# Nanobody variants against a Pedobacter LytTR-type protein

The target was an HTH LytTR-type domain-containing protein from Pedobacter.

Target sequence: MQKIILNNELTLSFEPLGKRVRLVVSTTANELVCRKETIKNLTSFLKLEENHLFKGRLQLNKHGDIIELNIQNKPTALISSKDFEQILNNLQ

Starting nanobody, numbered sequentially along the chain: DVQLVESGGGLVQAGGSLRLSCAASGFTSGGAHMYWGRQAPGKGREWVSGISPDGSNTAYASSVKGRFTISRDNAKNTLYLQMNNLKPEDTALYYCAKSPDYDDEDDPRWKKFYWGQGTQVTVSS

Modelled complex:
């Protein structure tokens, strides 16, 4: 399982699920939200300079090398697109 | 009204440092992602760095990672960019940006970032 620490409270985890990945935002105690997506579509999300993934409670917005993570339409965290890509590569 | 006013730009020799500031008003600073972007002559605007609302989470363009540090002071409603080991390639107009106000049901086509007027950074070789 690969993880990106978002802040003092939150972690983004990448849980393999066959050809899909379960993206989970959690605290130490609780899962807050998850989304399932294929590695192919996650990789395609990273190809554009400006892009958007998911609708609803977890959303990712790509701005160049920066990925904005929003939970319930609230600005929550930023992650590096390089870190995201490295994790996807490790899952393949 | 959202206002973003950048300062701290100037002329510096390669290898030098500058610290940019962005004075923000018209919104609660701790409620928004904030960013630095830049535009070099004859090129499109590119994202440089971003910081989460509470300041705990940052991200950088690969071209500046390890050299630039974004920070914010929400009590002063101010965003900073510390730029070290500057290179001629860093010459650009640097802009402060605020993420759109996100609401449920908003159409993404109408979401726009708020941008300042920019501060010029020129790095001589």
């Amino acid at each position: 399982m690969q993880k990106i620490i978002l802040n003092n409270e939150l972690t983004l985890s990448f849980e393999p699920l066959g050809k899909r990945v379960r993206l989970v935002v959690s605290t130490t105690a609780n899962e807050l939200v998850c989304r399932k997506e294929t590695i192919k579509n996650l990789t395609s999300f990273l190809k554009l300079e400006e892009n958007h993934l998911f609708k609803g409670r977890l959303q990712l917005n790509k701005h160049g090398d920066i990925i904005e993570l929003n939970i319930q339409n609230k600005p929550t965290a930023l992650i590096s697109s390089k870190d995201f890509e490295q994790i996807l590569n490790n899952l393949q | 009204d959202v206002q973003l006013v950048e300062s701290g730009g100037g002329l510096v020799q390669a290898g030098g440092s500058l610290r940019l500031s962005c004075a923000a008003s018209g919104f609660t600073s701790g409620g928004a992602h904030m960013y630095w972007g830049r535009q070099a002559p004859g090129k499109g605007r590119e994202w440089v760095s971003g910081i989460s609302p509470d300041g705990s989470n940052t991200a950088y363009a690969s071209s500046v990672k390890g050299r630039f540090t974004i920070s914010r002071d929400n009590a002063k409603n101010t965003l900073y960019l510390q730029m070290n080991n500057l290179k001629p390639e860093d010459t650009a107009l640097y802009y402060c940006a605020k993420s759109p106000d996100y609401d449920d049901e908003d159409d993404p086509r109408w979401k726009k970032f708020y941008w300042g007027q920019g501060t010029q950074v020129t790095v001589s070789s």

All structures and outcomes here were computed predictions, and none was confirmed by experiment.

The first variant combined N57→D in CDR2 with F113→Y in CDR3. N57 had hydrogen-bonded to the backbone of target L6 and L78 and rested on target A77, while F113 lay against target H63. Introducing the pair sharply lowered predicted affinity, and no reliable binding position emerged. Aspartate cannot donate hydrogen bonds as asparagine does, which may have mattered, but either change could have been responsible.

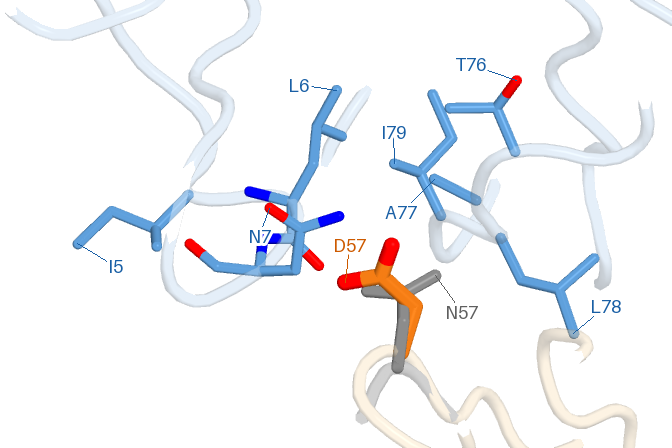
N57→D, with the old side chain gray, the new one orange, and target residues including L6, A77 and L78 blue. Only one of the repeated predictions is pictured each time, with dashes for its possible hydrogen bonds; the text goes by what most predictions agree on, which may be fewer bonds.

S52→Q replaced a CDR2 serine that grazed target T76, A77 and L78. Computed binding was much weaker, and the binder could not be placed with confidence. Glutamine was probably too long for the space beside this target strand.

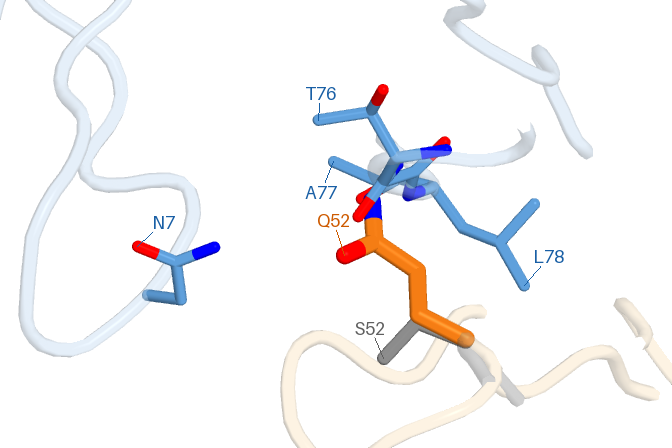
S52→Q beside target T76, A77 and L78.

G31→K altered a CDR1 glycine that brushed target P75, and N57→Y removed the asparagine bonded to the target backbone. With both, the predicted hold loosened greatly, leaving no dependable pose. Either larger side chain might have crowded the interface.

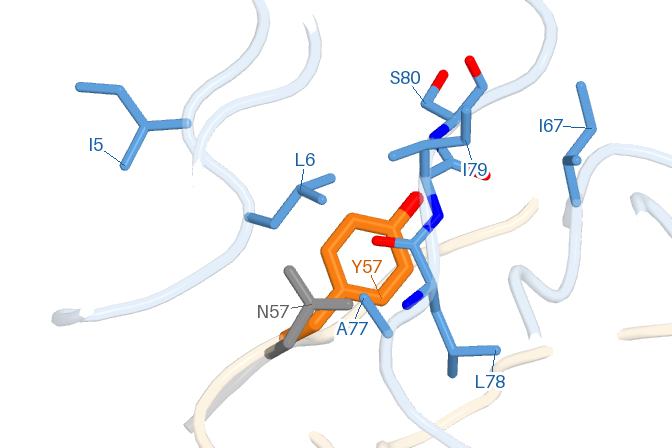
N57→Y near target L6, A77 and L78.

S56→L in CDR2 came with D104→Y in CDR3. S56 had skimmed target N7, and D104 had hydrogen-bonded to target N73. Relative to the starting design, predicted binding improved, and this variant became the incumbent, the base for further changes. Y104 packed against target G56 and N73, whereas L56 only grazed target N8. The ring's broader contact was a plausible cause, although neither change was tried alone.

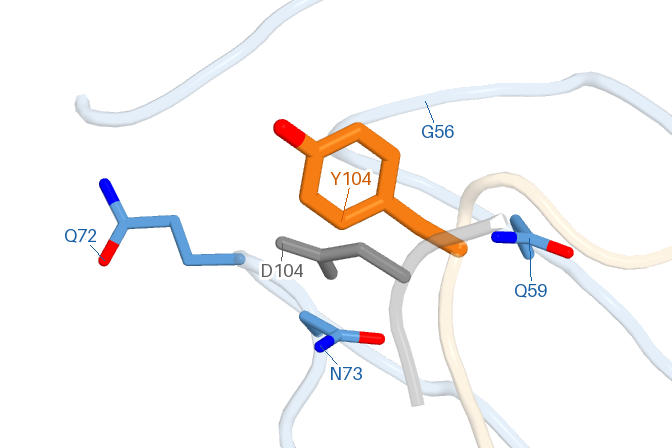
D104→Y near target G56 and N73.

N57→D was then paired with the reversal Y104→D. In the incumbent, N57 bonded to the backbone of target L6 and touched target A77, while Y104 covered target G56 and N73. This variant's predicted affinity declined steeply, with no credible pose. Since aspartate at 104 had been compatible with the starting interface, suspicion fell on the negative charge at 57.

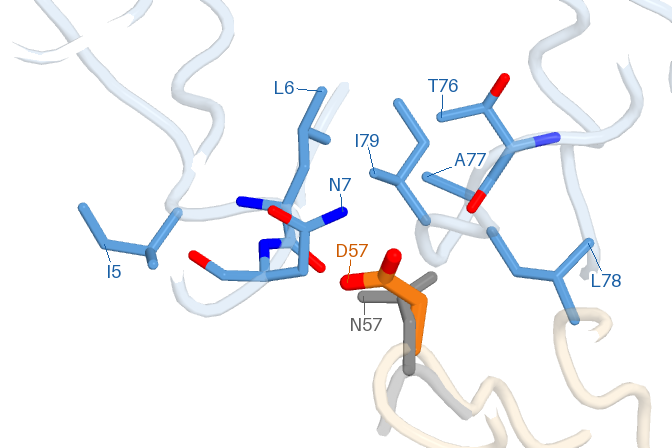
N57→D beside target L6, A77 and L78.

H33→R in CDR1 accompanied N57→W, at the contact with target L6 and A77. H33 had nestled against target E68 and P75 through L78, hydrogen-bonding to target N70 and the backbone of L69 and T76. Introducing these changes greatly lowered expected affinity. The binder's placement became uncertain, perhaps because both sites were too confined for larger residues.

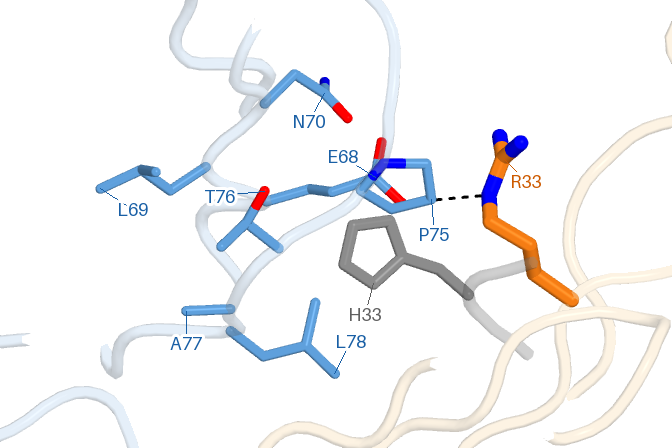
H33→R among target E68, N70, P75 and T76.

G50→S and L56→F changed CDR2 residues in faint contact, G50 with target I66 and L78, and L56 with target N8. Binding was computed to be far weaker. The binder adopted a different pose, in which neither new residue kept a consistent target contact. Added bulk at either position may have disfavored the earlier arrangement.

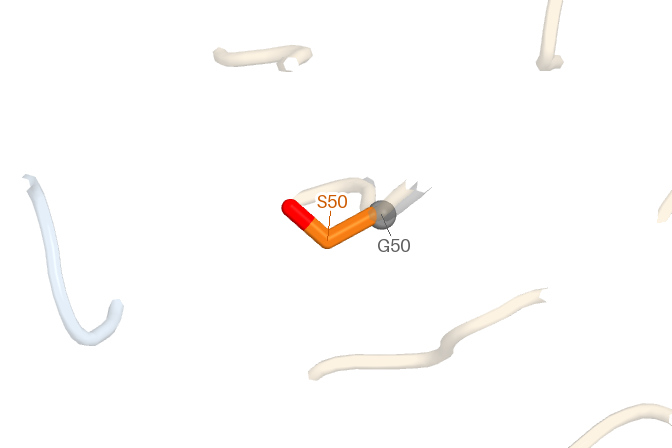
Close-up of G50→S in the binder.

G50→Y put a ring at the glycine near target I66 and L78, while N57→G removed the side chain beside target L6 and A77. With these changes, the modelled hold loosened markedly, and no trustworthy pose was found. Crowding at 50 and lost contact at 57 were both possible causes.

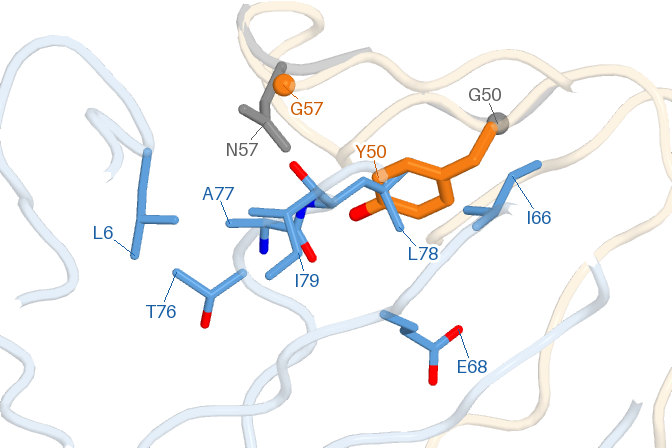
G50→Y and N57→G near target L6, I66, A77 and L78.

P53→R replaced a CDR2 proline resting on target P75. Relative to the incumbent, predicted binding deteriorated severely. R53 scarcely reached target P75. Binder Y35 gained contact with target L78, but binder H33 lost its hydrogen bonds to target N70 and T76, and binder Y102 came away from target N70. The rigid proline probably both fitted its partner and kept nearby contacts aligned.

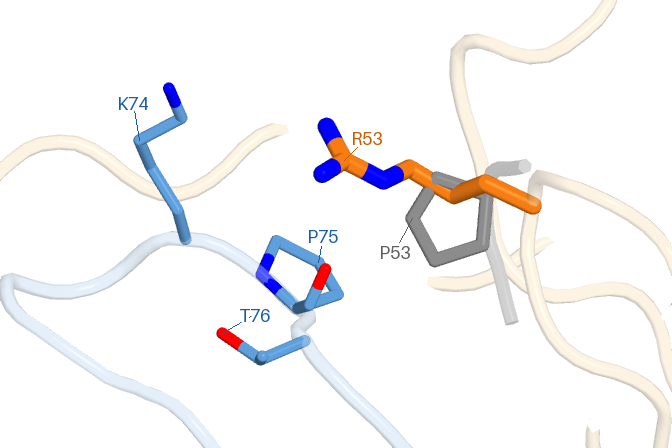
P53→R beside target K74, P75 and T76.

H33→F was combined with S52→N. The histidine had supplied packing and hydrogen bonds around target E68, N70 and T76, while the serine lightly touched target T76 through L78. For this variant, predicted affinity improved, making it the incumbent. F33 retained the packing on target E68 and P75 through L78 without the hydrogen bonds, and N52 now bonded to the backbone of target T76. The two may have divided the histidine's work, with asparagine fitting where the longer glutamine had not, but their contributions were not separated.

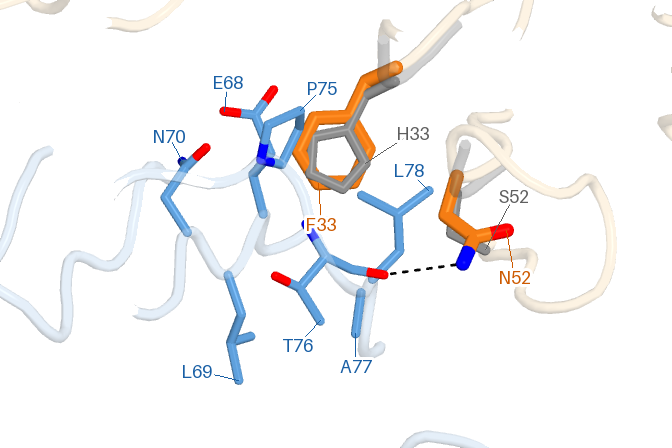
H33→F and S52→N near target E68, P75, T76 and L78.

F33→D exchanged the ring lying on target E68 and P75 through L78 for a short acid. Introducing it lowered predicted affinity drastically. The binder shifted to another pose, where D33 merely brushed target N7. Lost ring packing and repulsion from target E68 were likely reasons.

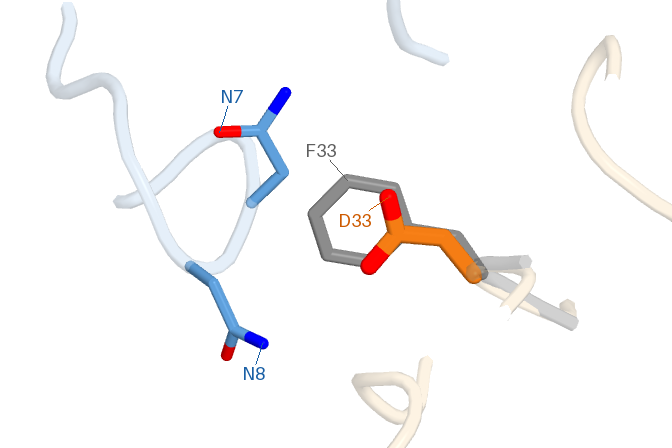
F33→D with target N7 and N8.

F33→K replaced the same ring, while R109→S shortened a CDR3 arginine leaning on target H52. The computed result was much weaker binding, without a reliable pose. Lysine might have complemented the charge of target E68, but it probably substituted poorly for a flat ring. Losing the arginine could also have contributed.

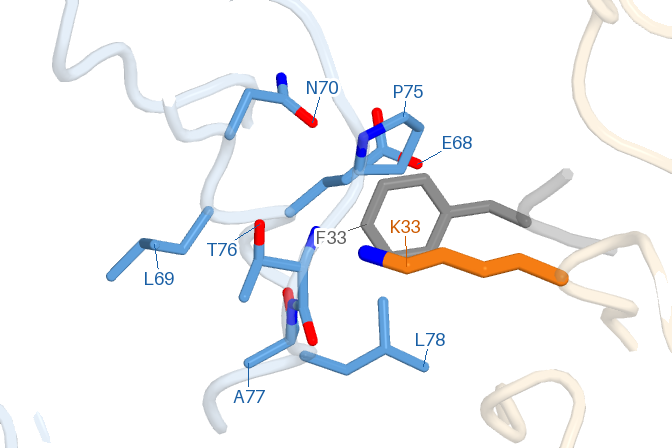
F33→K near target E68, P75 and L78.

I51→Y enlarged a CDR2 residue that grazed target L78, and R109→K altered the arginine against target H52. With the pair, the predicted hold loosened considerably. Y51 still only grazed target L78, and K109 made no lasting contact. Positive charge alone may not have replaced arginine's flat end group, though the tyrosine could instead have disturbed CDR2.

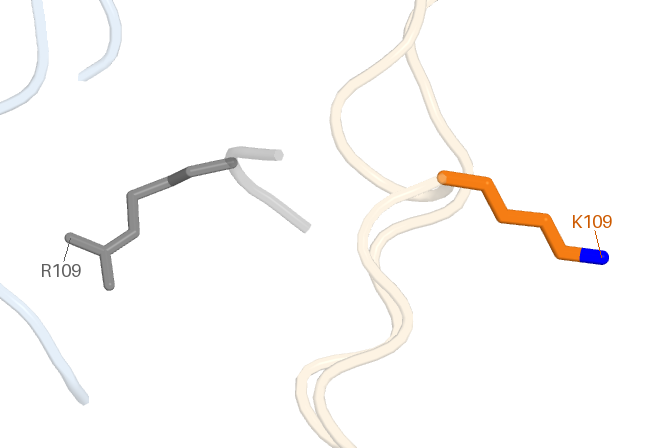
Close-up of R109→K in the binder.

P53→Y removed the proline on target P75, and Y102→T removed a CDR3 tyrosine that hydrogen-bonded to target E68 and lay across target N70 and P75. Against the incumbent, modelled binding deteriorated sharply. Y53 made only glancing contact with target P75, as did T102 with target N73. Binder N52 lost its bond to target T76, although binder Y35 picked up target L78. Both changes plausibly undid the close fit around target P75.

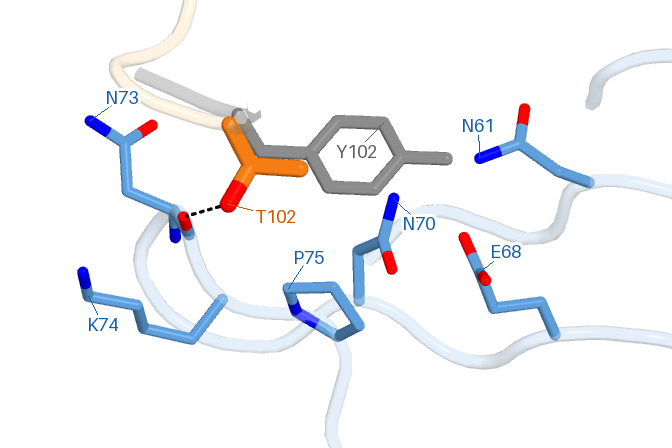
Y102→T near target E68, N70, N73 and P75.

Y104→F came with F113→L. Y104 had packed on target N73 and bonded to it through the binder's backbone, while F113 rested on target H63. This variant's expected affinity declined greatly. F104 had no stable target contact, and L113 hardly met target H63. Binder S62 also lost its hydrogen bonds to target D65, while binder W47 gained packing on target E50. Leucine may have covered the histidine less well, but the contacts did not explain why F104 disengaged.

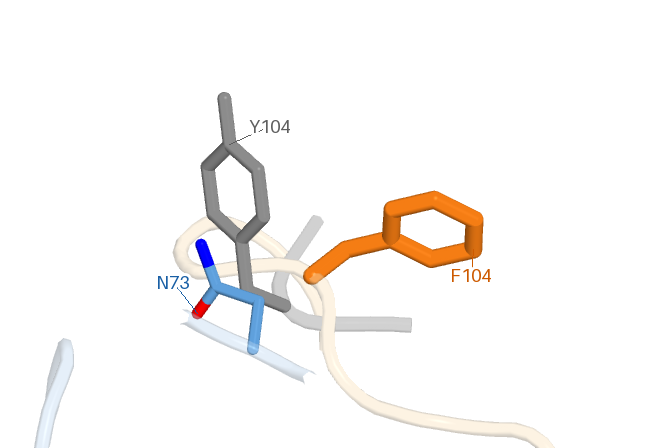
Y104→F with target N73.

N57→S shortened the asparagine that, in the incumbent, bonded to the backbone of target L6 and L78 and packed on target A77 and L78. Introducing it raised predicted affinity, and the change was kept. S57 preserved the contact with target A77 and the bond to target L78, giving up the bond to target L6. A smaller polar residue may have sat more comfortably there, though the contacts alone did not account for the gain.

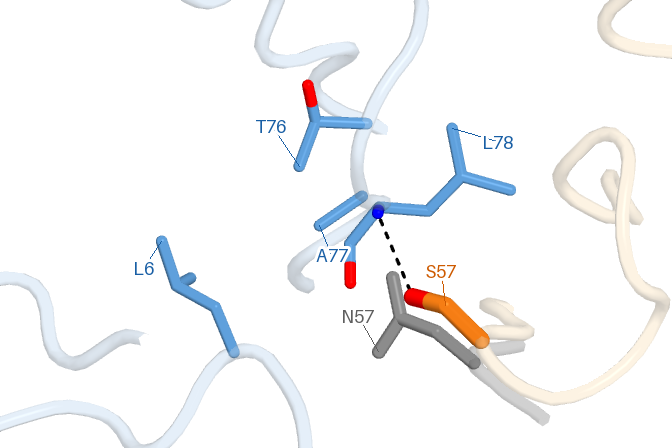
N57→S beside target L6, A77 and L78.

This last variant was the best overall. It carried H33→F, S52→N, S56→L, N57→S and D104→Y, and was predicted to bind far better than the starting design, with a confidently modelled interface.

Final sequence: DVQLVESGGGLVQAGGSLRLSCAASGFTSGGAFMYWGRQAPGKGREWVSGINPDGLSTAYASSVKGRFTISRDNAKNTLYLQMNNLKPEDTALYYCAKSPDYDYEDDPRWKKFYWGQGTQVTVSS

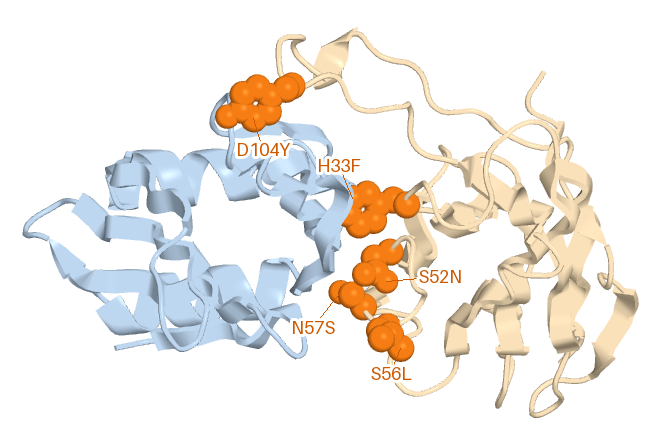
The final complex, with the target pale blue, the binder pale orange and the changed side chains as orange spheres.

Overall, the predictions favored an uncharged ring at binder position 33, against target E68 and P75 through L78, with proline at 53 on target P75. They preferred compact, neutral hydrogen-bonding residues along that strand's backbone, namely asparagine at 52 (tried only with F33) and serine at 57. In CDR3 they favored aromatics, with Y102 at target E68, N70 and P75, Y104 at target G56, R57 and N73, and F113 at target H63. Binder Y35, W47 and S62 added hydrogen bonds to target E68, E50 and D65 respectively, but were never varied.

The predictions argued most directly against aspartate at binder position 33, glutamine at 52 and arginine at 53. Less certainly, because the changes came in pairs, they disfavored positive residues at 33, aspartate, glycine or large rings at 57, any enlargement of G50, and replacement of Y102, R109 or F113.